The starting design is an antibody Fv modelled against a mostly helical patch of SmbP, a metal-binding protein from Gammaproteobacteria.

Target sequence: MKKIAFIGCALLLVSSLGFAKDDHHECESALDKLKAAGEQDFVSTGHHEHQQAKEAHASGDYKKCADQASKALDHLKQG

Starting design: VH: EVTLKESGPALVKPTQTLTLTCTFSGFSFSEIGTILGWIRQPPGKALEWLANISDYDFKLYNPSLKNRLTISKDTSKNQVVLTMTNMDPVDTATYYCARNNKRYFAVWGQGTMVTVSS VL: DIQMTQSPSSLSASVGDRVTITCLASEDIDDSLAWYQQKPGKAPKLLIYAADTLESGVPSRFSGSGSGTDYTLTISSLQPEDFATYYCQQYDDNPPTFGGGTKVEIK

The two are predicted to dock like this:
Amino acid sequence: MKKIAFIGCALLLVSSLGFAKDDHHECESALDKLKAAGEQDFVSTGHHEHQQAKEAHASGDYKKCADQASKALDHLKQG
Amino acid sequence: EVTLKESGPALVKPTQTLTLTCTFSGFSFSEIGTILGWIRQPPGKALEWLANISDYDFKLYNPSLKNRLTISKDTSKNQVVLTMTNMDPVDTATYYCARNNKRYFAVWGQGTMVTVSS
Amino acid sequence: DIQMTQSPSSLSASVGDRVTITCLASEDIDDSLAWYQQKPGKAPKLLIYAADTLESGVPSRFSGSGSGTDYTLTISSLQPEDFATYYCQQYDDNPPTFGGGTKVEIK
Repeated sequence: MKKIAFIGCALLLVSSLGFAKDDHHECESALDKLKAAGEQDFVSTGHHEHQQAKEAHASGDYKKCADQASKALDHLKQG
Repeated sequence: EVTLKESGPALVKPTQTLTLTCTFSGFSFSEIGTILGWIRQPPGKALEWLANISDYDFKLYNPSLKNRLTISKDTSKNQVVLTMTNMDPVDTATYYCARNNKRYFAVWGQGTMVTVSS
Repeated sequence: DIQMTQSPSSLSASVGDRVTITCLASEDIDDSLAWYQQKPGKAPKLLIYAADTLESGVPSRFSGSGSGTDYTLTISSLQPEDFATYYCQQYDDNPPTFGGGTKVEIK
């Protein structure tokens, strides 16, 4: 509903890309993508970042969760 | 209306394992952002955080106690359970369940007093 | 762990007095600070979060201030129902930690 009101502002198009930043939603979206990942699936600091994101989620620190989970996603092994 | 209520034994002997249950109403773990925690307070002393559990089943423990603590949840019963092993008289305290709101504890249960004595 | 040093440990004041309570963190906590009120035999009640934001339903005579490592809770005009122990809590880093408490007694 709020999204439709934003889209209705024709001058500056707020597409799905401009949807409001919600650290909680970004945290959980990234963690969902990491759901099946284990330690062996990461390079560099990825496993640590994944663990930090889970701990941040459990503490309610959704900004840290989103940041760490995003870094963990960047450190997933590529085929 | 959000409520939390702690239950468990009032008296535990040294070396025994304490099991505490927090039963809550007015929300569920299926709600976005649900985090519950345990905090204790020895008589006349400051509060000490013990553990949190999130709706994703992620857990966080006080590092000084993590080898003694286990936190779990039962979403169908709206319950969180804390287990603490190897109880000692210094663990005598009131134990609180609380709902975490973005890292601070917004709603608390009334607490349950646990005495550890021979 | 971030240590929270609270002062004074106790104070006595009269109804209507301005009361200040200080909380010192061992490192910068970036305003990630909550204040709780606890009356005898009761659970803590959240008063303030984010250092200066009043929780809904909390009387406006309560206010929080400070930054970095130094934080203050102020009661502008002490009321009889404000007899309690007050705790600060940092939530900048895990584990969350609490101050030692300040007991406010009515003269």

All structures and outcomes here are computed, not measured. Numbering runs sequentially along each chain. Binder residues are marked heavy or light, and unmarked residues are the target's.

In CDR-H2, heavy Y56 lies against E28, D32 and H57, heavy F58 against L31, K54 and H57, and heavy L60 against E55 and S59. Heavy S54 hydrogen-bonds to H57, and heavy N52 to the A58 backbone. In CDR-H1, heavy I32 meets H24 and heavy I35 meets A58, while heavy R103 in CDR-H3 reaches the loop residues G60 and D61. Each design is compared with the parent sequence, meaning the best so far.

Do heavy F58E and N100Q make a worse binder? Yes, predicted binding is far worse. No reliable pose emerges. Glutamate probably suits the surface around L31 and H57 less well than an aromatic ring, though the CDR-H3 substitution beside S59 and G60 may also contribute.

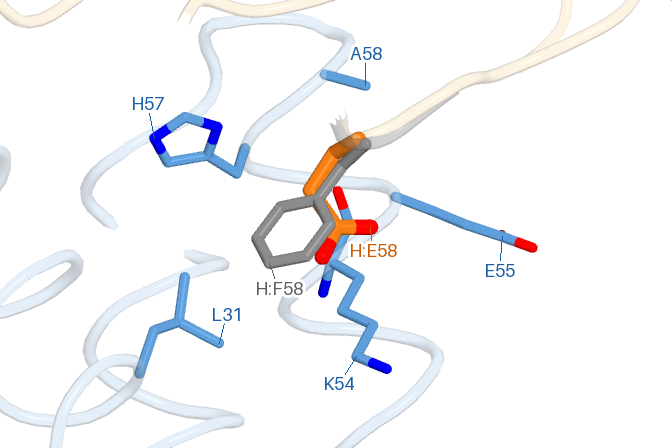
Heavy F58E overlaid on the parent pose near L31, K54 and H57, with the old side chain gray, the new one orange and target residues blue. Dashes in these pictures mark polar contacts in a single prediction; the text follows the consensus of the predictions, so the two can differ.

What is the verdict on heavy I35H with R103K? Unfavorable: predicted binding is weaker. Heavy H35 trades A58 for G60 and a hydrogen bond to Y62, and heavy K103 keeps the salt bridge to D61. Neighboring contacts shift too, with several gained, so the contacts do not readily explain the decline.

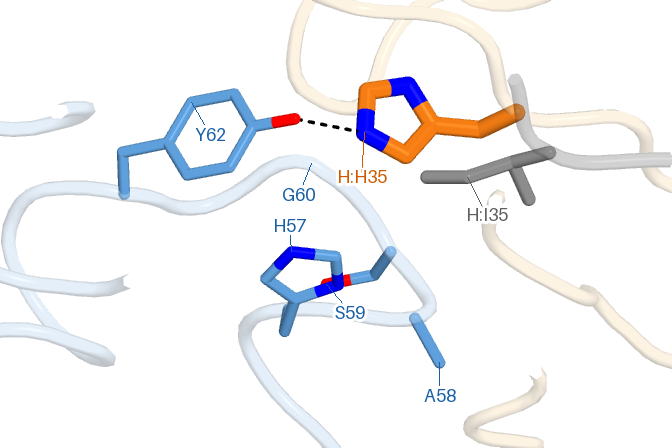
Heavy I35H near A58, G60 and Y62.

Do heavy D55Y and light N94S leave binding unchanged? No, modelled binding falls sharply. Heavy D55 sits near the like-charged E28, and light N94 in CDR-L3 grazes S59. Removing a repulsion might seem helpful, but the variant has no dependable pose. Tyrosine may be too bulky here, although neither substitution is tested alone.

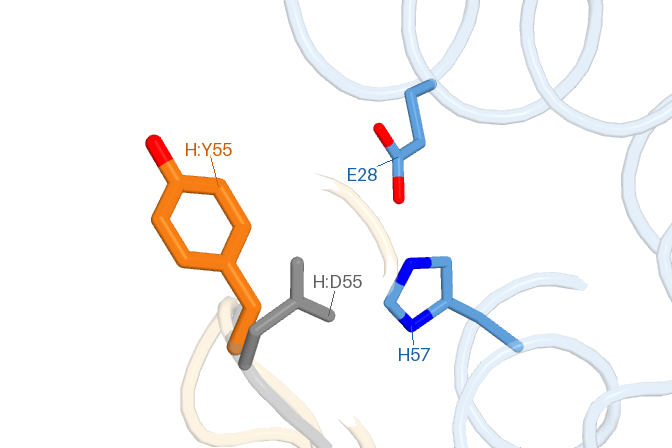
Heavy D55Y near E28 and H57.

Is the binder worse after heavy K102D? Yes, it is predicted to bind far worse. This CDR-H3 lysine only brushes G60, yet replacing it leaves the pose uncertain. It may support the loop's shape or supply favorable charge near the acidic D61.

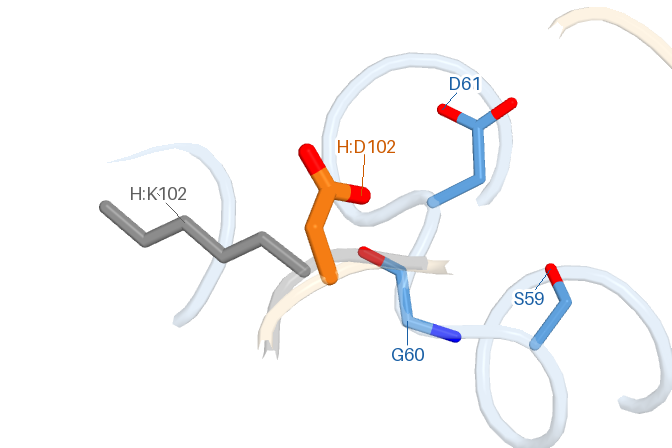
Heavy K102D overlaid on the parent pose near S59, G60 and D61.

How do heavy S54Q and K102Y fare? Badly: expected binding is much weaker. The design replaces both the small serine bonded to H57 and the lysine beside G60, and it cannot be placed with confidence. Either larger side chain could be responsible.

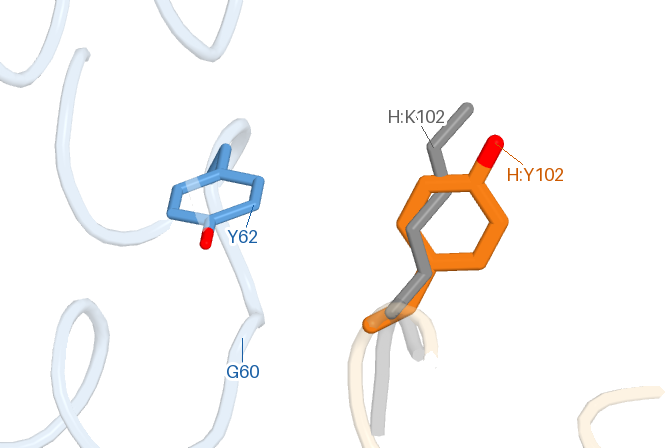
Heavy K102Y overlaid on the parent pose near G60 and Y62.

Does binding stay the same with heavy I32P and Y56R? No, predicted binding goes up. Heavy R56 forms salt bridges with E28 and D32, replacing the tyrosine's hydrogen bond to D32, and still rests on H57. Heavy P32 has less contact with H24 but may stiffen CDR-H1. Their effects cannot be separated here, and both enter the parent sequence.

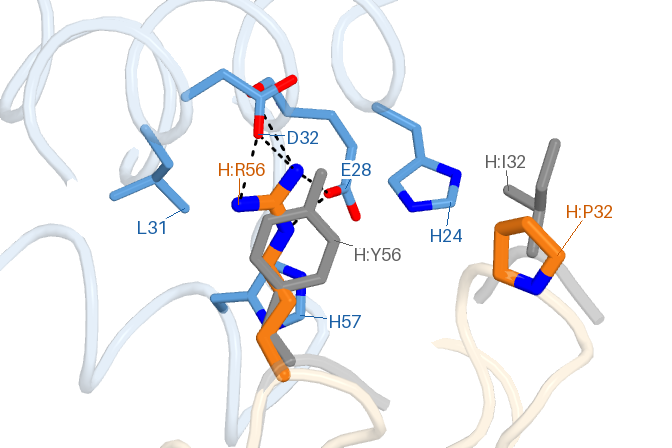
Heavy Y56R and I32P near H24, E28, D32 and H57.

Do heavy G33E and S54T weaken the binder? Yes, the prediction is far worse. No convincing pose remains. Heavy G33 in CDR-H1 lies just within reach of H24 and Y62, where glutamate may not fit, and threonine adds a methyl group that could disturb the hydrogen bond to H57.

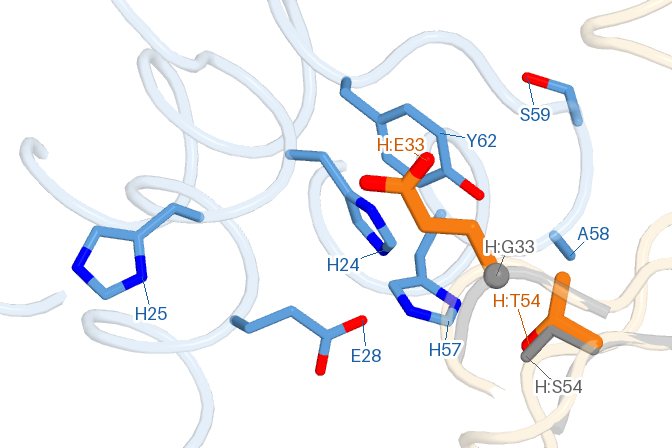
Heavy S54T and G33E overlaid on the parent pose near H24, H57 and Y62.

What is the verdict on heavy K59E with light T53N? Unfavorable: computed binding weakens. Heavy position 59 in CDR-H2 skims E55 and A58 with either side chain, while light position 53 in CDR-L2 loses a faint contact with K3. Repulsion from E55 is a plausible but unproven cause.

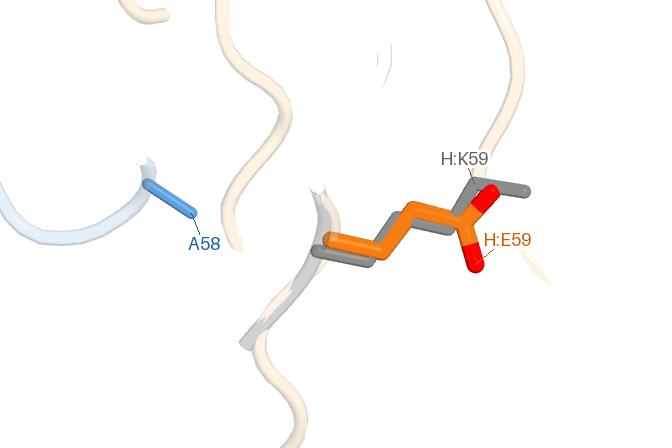
Heavy K59E near A58.

Do heavy N100L and R103Q leave binding unchanged? No, modelled binding improves. Heavy L100 only grazes S59, as the asparagine does. Heavy Q103 stays against G60 and D61 without the salt bridge, and heavy S54 loses its packing against H57. These contacts do not account for the gain. Both substitutions join the parent sequence.

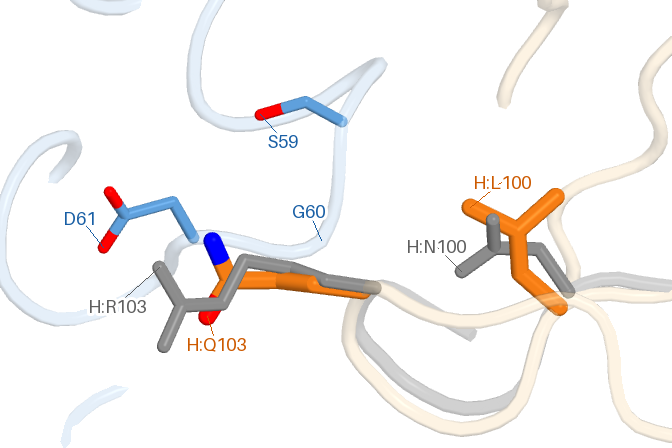
Heavy R103Q and N100L near S59, G60 and D61.

Does heavy K102S make a worse binder? Yes, predicted binding is far worse. The lysine's contact with S59 and G60 is marginal, yet the pose again becomes unreliable. Since neutral serine is costly as well as aspartate, losing the lysine seems to be enough, even without an added negative charge.

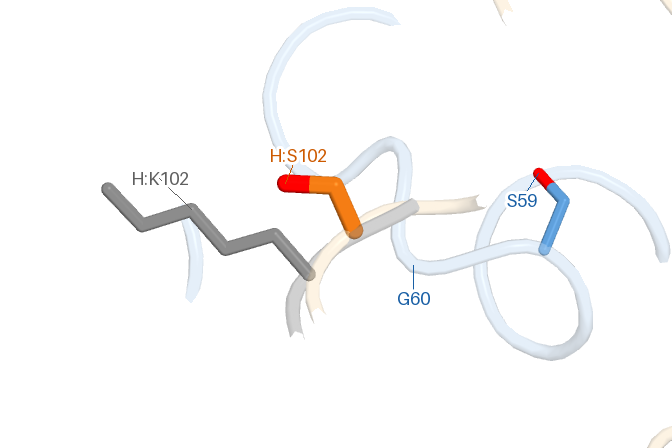
Heavy K102S overlaid on the parent pose near S59 and G60.

How do heavy F58W and Q103N come out? Poorly: expected binding is much weaker. Tryptophan keeps K54 and H57 but loses L31, and the shorter asparagine meets S59 in place of G60 and D61. Either loss could matter, which suggests that exact shape counts even among similar side chains.

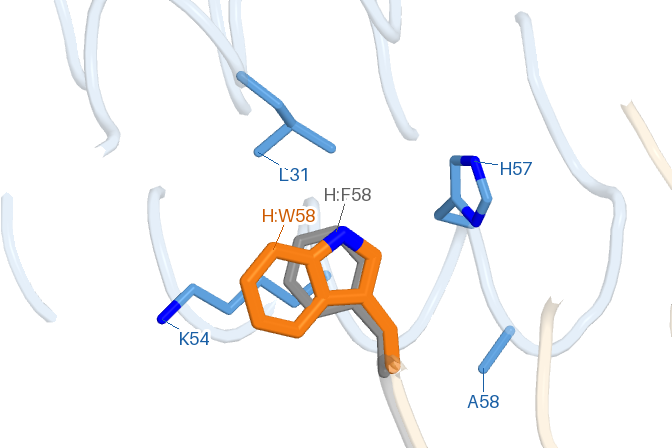
Heavy F58W near L31, K54 and H57.

Is binding unchanged by heavy R56Y? No, predicted binding rises. The restored tyrosine gives up the salt bridges to E28 and D32, lies against both residues and H57, and hydrogen-bonds to D32. Its ring apparently fits this helical surface better, which suggests that the earlier gain comes from heavy I32P, although the background has since changed. Tyrosine returns to the parent sequence.

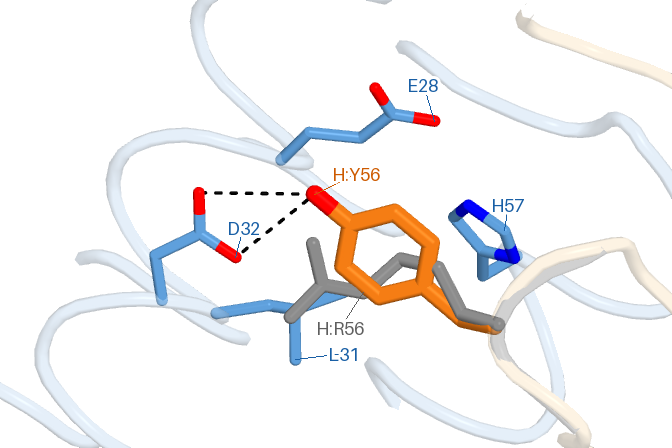
Heavy R56Y near E28, D32 and H57.

Is the design worse with heavy Y56P and F58Q? Yes, computed binding is far worse. Both aromatic rings around H57 disappear, and no trustworthy pose is found. Lost packing is a likely cause, and proline may also distort CDR-H2.

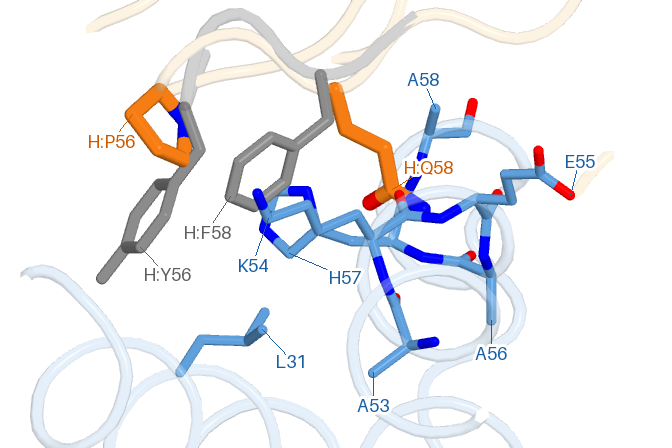
Heavy F58Q and Y56P overlaid on the parent pose near L31, K54 and H57.

What is the verdict on heavy Y56R with K59E? Strongly unfavorable: predicted binding is much weaker. Arginine regains its salt bridges to E28 and D32, while glutamate sits loosely by E55 and A58. The result agrees with the preference for tyrosine, and an acid near E55 may add to the cost.

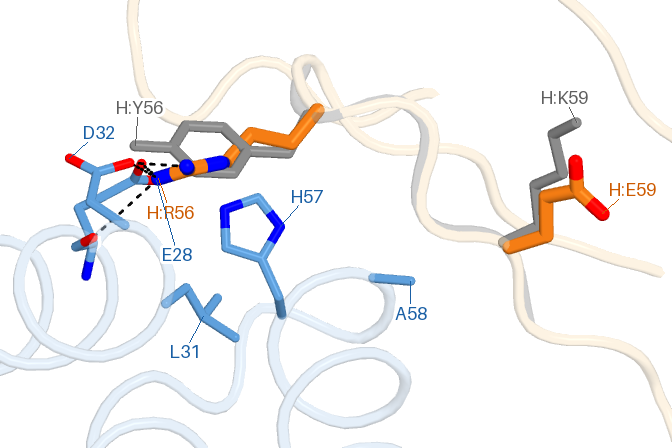
Heavy Y56R and K59E near E28, D32, H57 and A58.

Do heavy I35L and Q103R leave binding where it is? No, modelled binding goes down. Leucine keeps the contact with A58, arginine restores the salt bridge to D61, and heavy L60 and heavy K102 pick up S59 and Y62 respectively. These added contacts leave the decline unexplained.

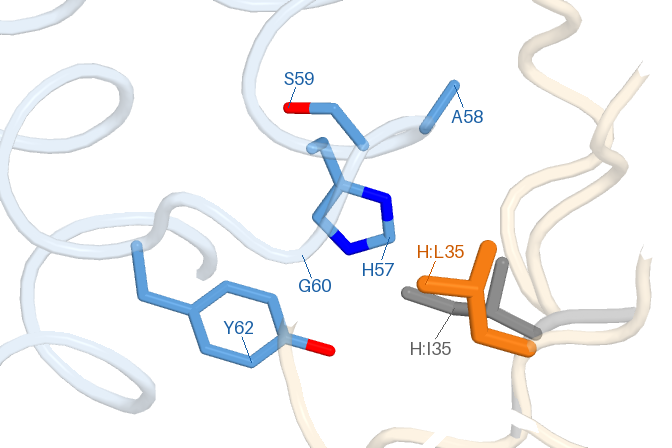
Heavy I35L near A58, G60 and Y62.

Does heavy L60I make a worse binder? No, it is predicted to bind about the same. Isoleucine keeps E55 and also reaches A58, so this CDR-H2 position appears to accept either aliphatic shape. The parent sequence keeps leucine.

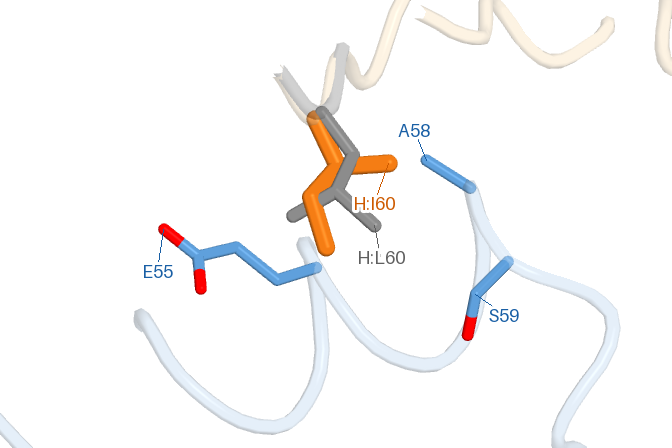
Heavy L60I near E55, A58 and S59.

How do heavy S54N and Q103K fare? Unfavorably: computed binding is much weaker. Asparagine hydrogen-bonds to both the side chain and backbone of H57 and touches A58, while lysine forms a salt bridge with D61. However, heavy I35 loses A58, and heavy Y56 loses its packing against D32. The asparagine may displace its neighbors, though the lysine could share the blame.

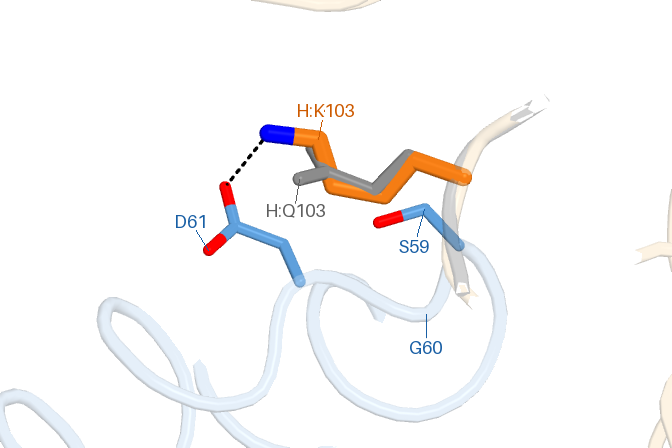
Heavy Q103K near S59, G60 and D61.

The best design overall carries heavy I32P, N100L and R103Q. It has a confidently modelled interface and is predicted to bind far better than the start.

Its sequence: VH: EVTLKESGPALVKPTQTLTLTCTFSGFSFSEPGTILGWIRQPPGKALEWLANISDYDFKLYNPSLKNRLTISKDTSKNQVVLTMTNMDPVDTATYYCARLNKQYFAVWGQGTMVTVSS VL: DIQMTQSPSSLSASVGDRVTITCLASEDIDDSLAWYQQKPGKAPKLLIYAADTLESGVPSRFSGSGSGTDYTLTISSLQPEDFATYYCQQYDDNPPTFGGGTKVEIK

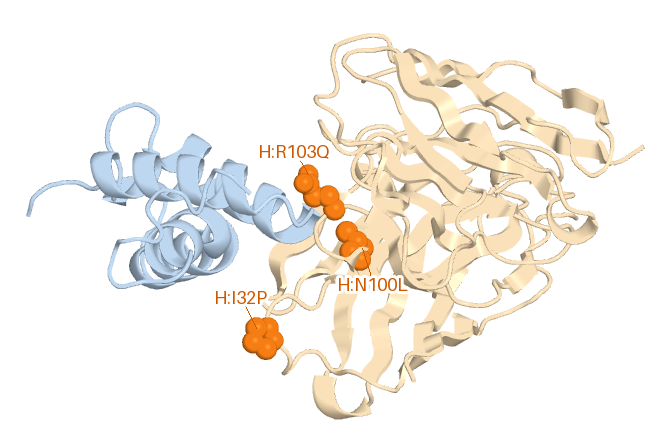
The whole final complex, with the target pale blue, the binder pale orange and the side chains that differ from the start as orange spheres.

Against this target, the predictions favor an interface built on CDR-H2. They prefer tyrosine at heavy 56 against E28, D32 and H57, and phenylalanine at heavy 58 against L31, K54 and H57. A small serine at heavy 54 bonds to H57, heavy N52 and heavy I35 hold A58, and either leucine or isoleucine at heavy 60 covers E55. In CDR-H3 they favor lysine at heavy 102, despite its sparse contacts, and leucine at heavy 100 paired with a neutral glutamine at heavy 103 against G60 and D61. Proline at heavy 32 probably helps.

The predictions discourage replacing heavy K102 or heavy Y56. On the less direct evidence of paired substitutions, they also discourage changing heavy F58 or heavy I35, enlarging heavy S54, and placing an acid at heavy 59. Although the site is rich in acidic residues, well-fitted packing appears to be a better guide to predicted binding than extra salt bridges.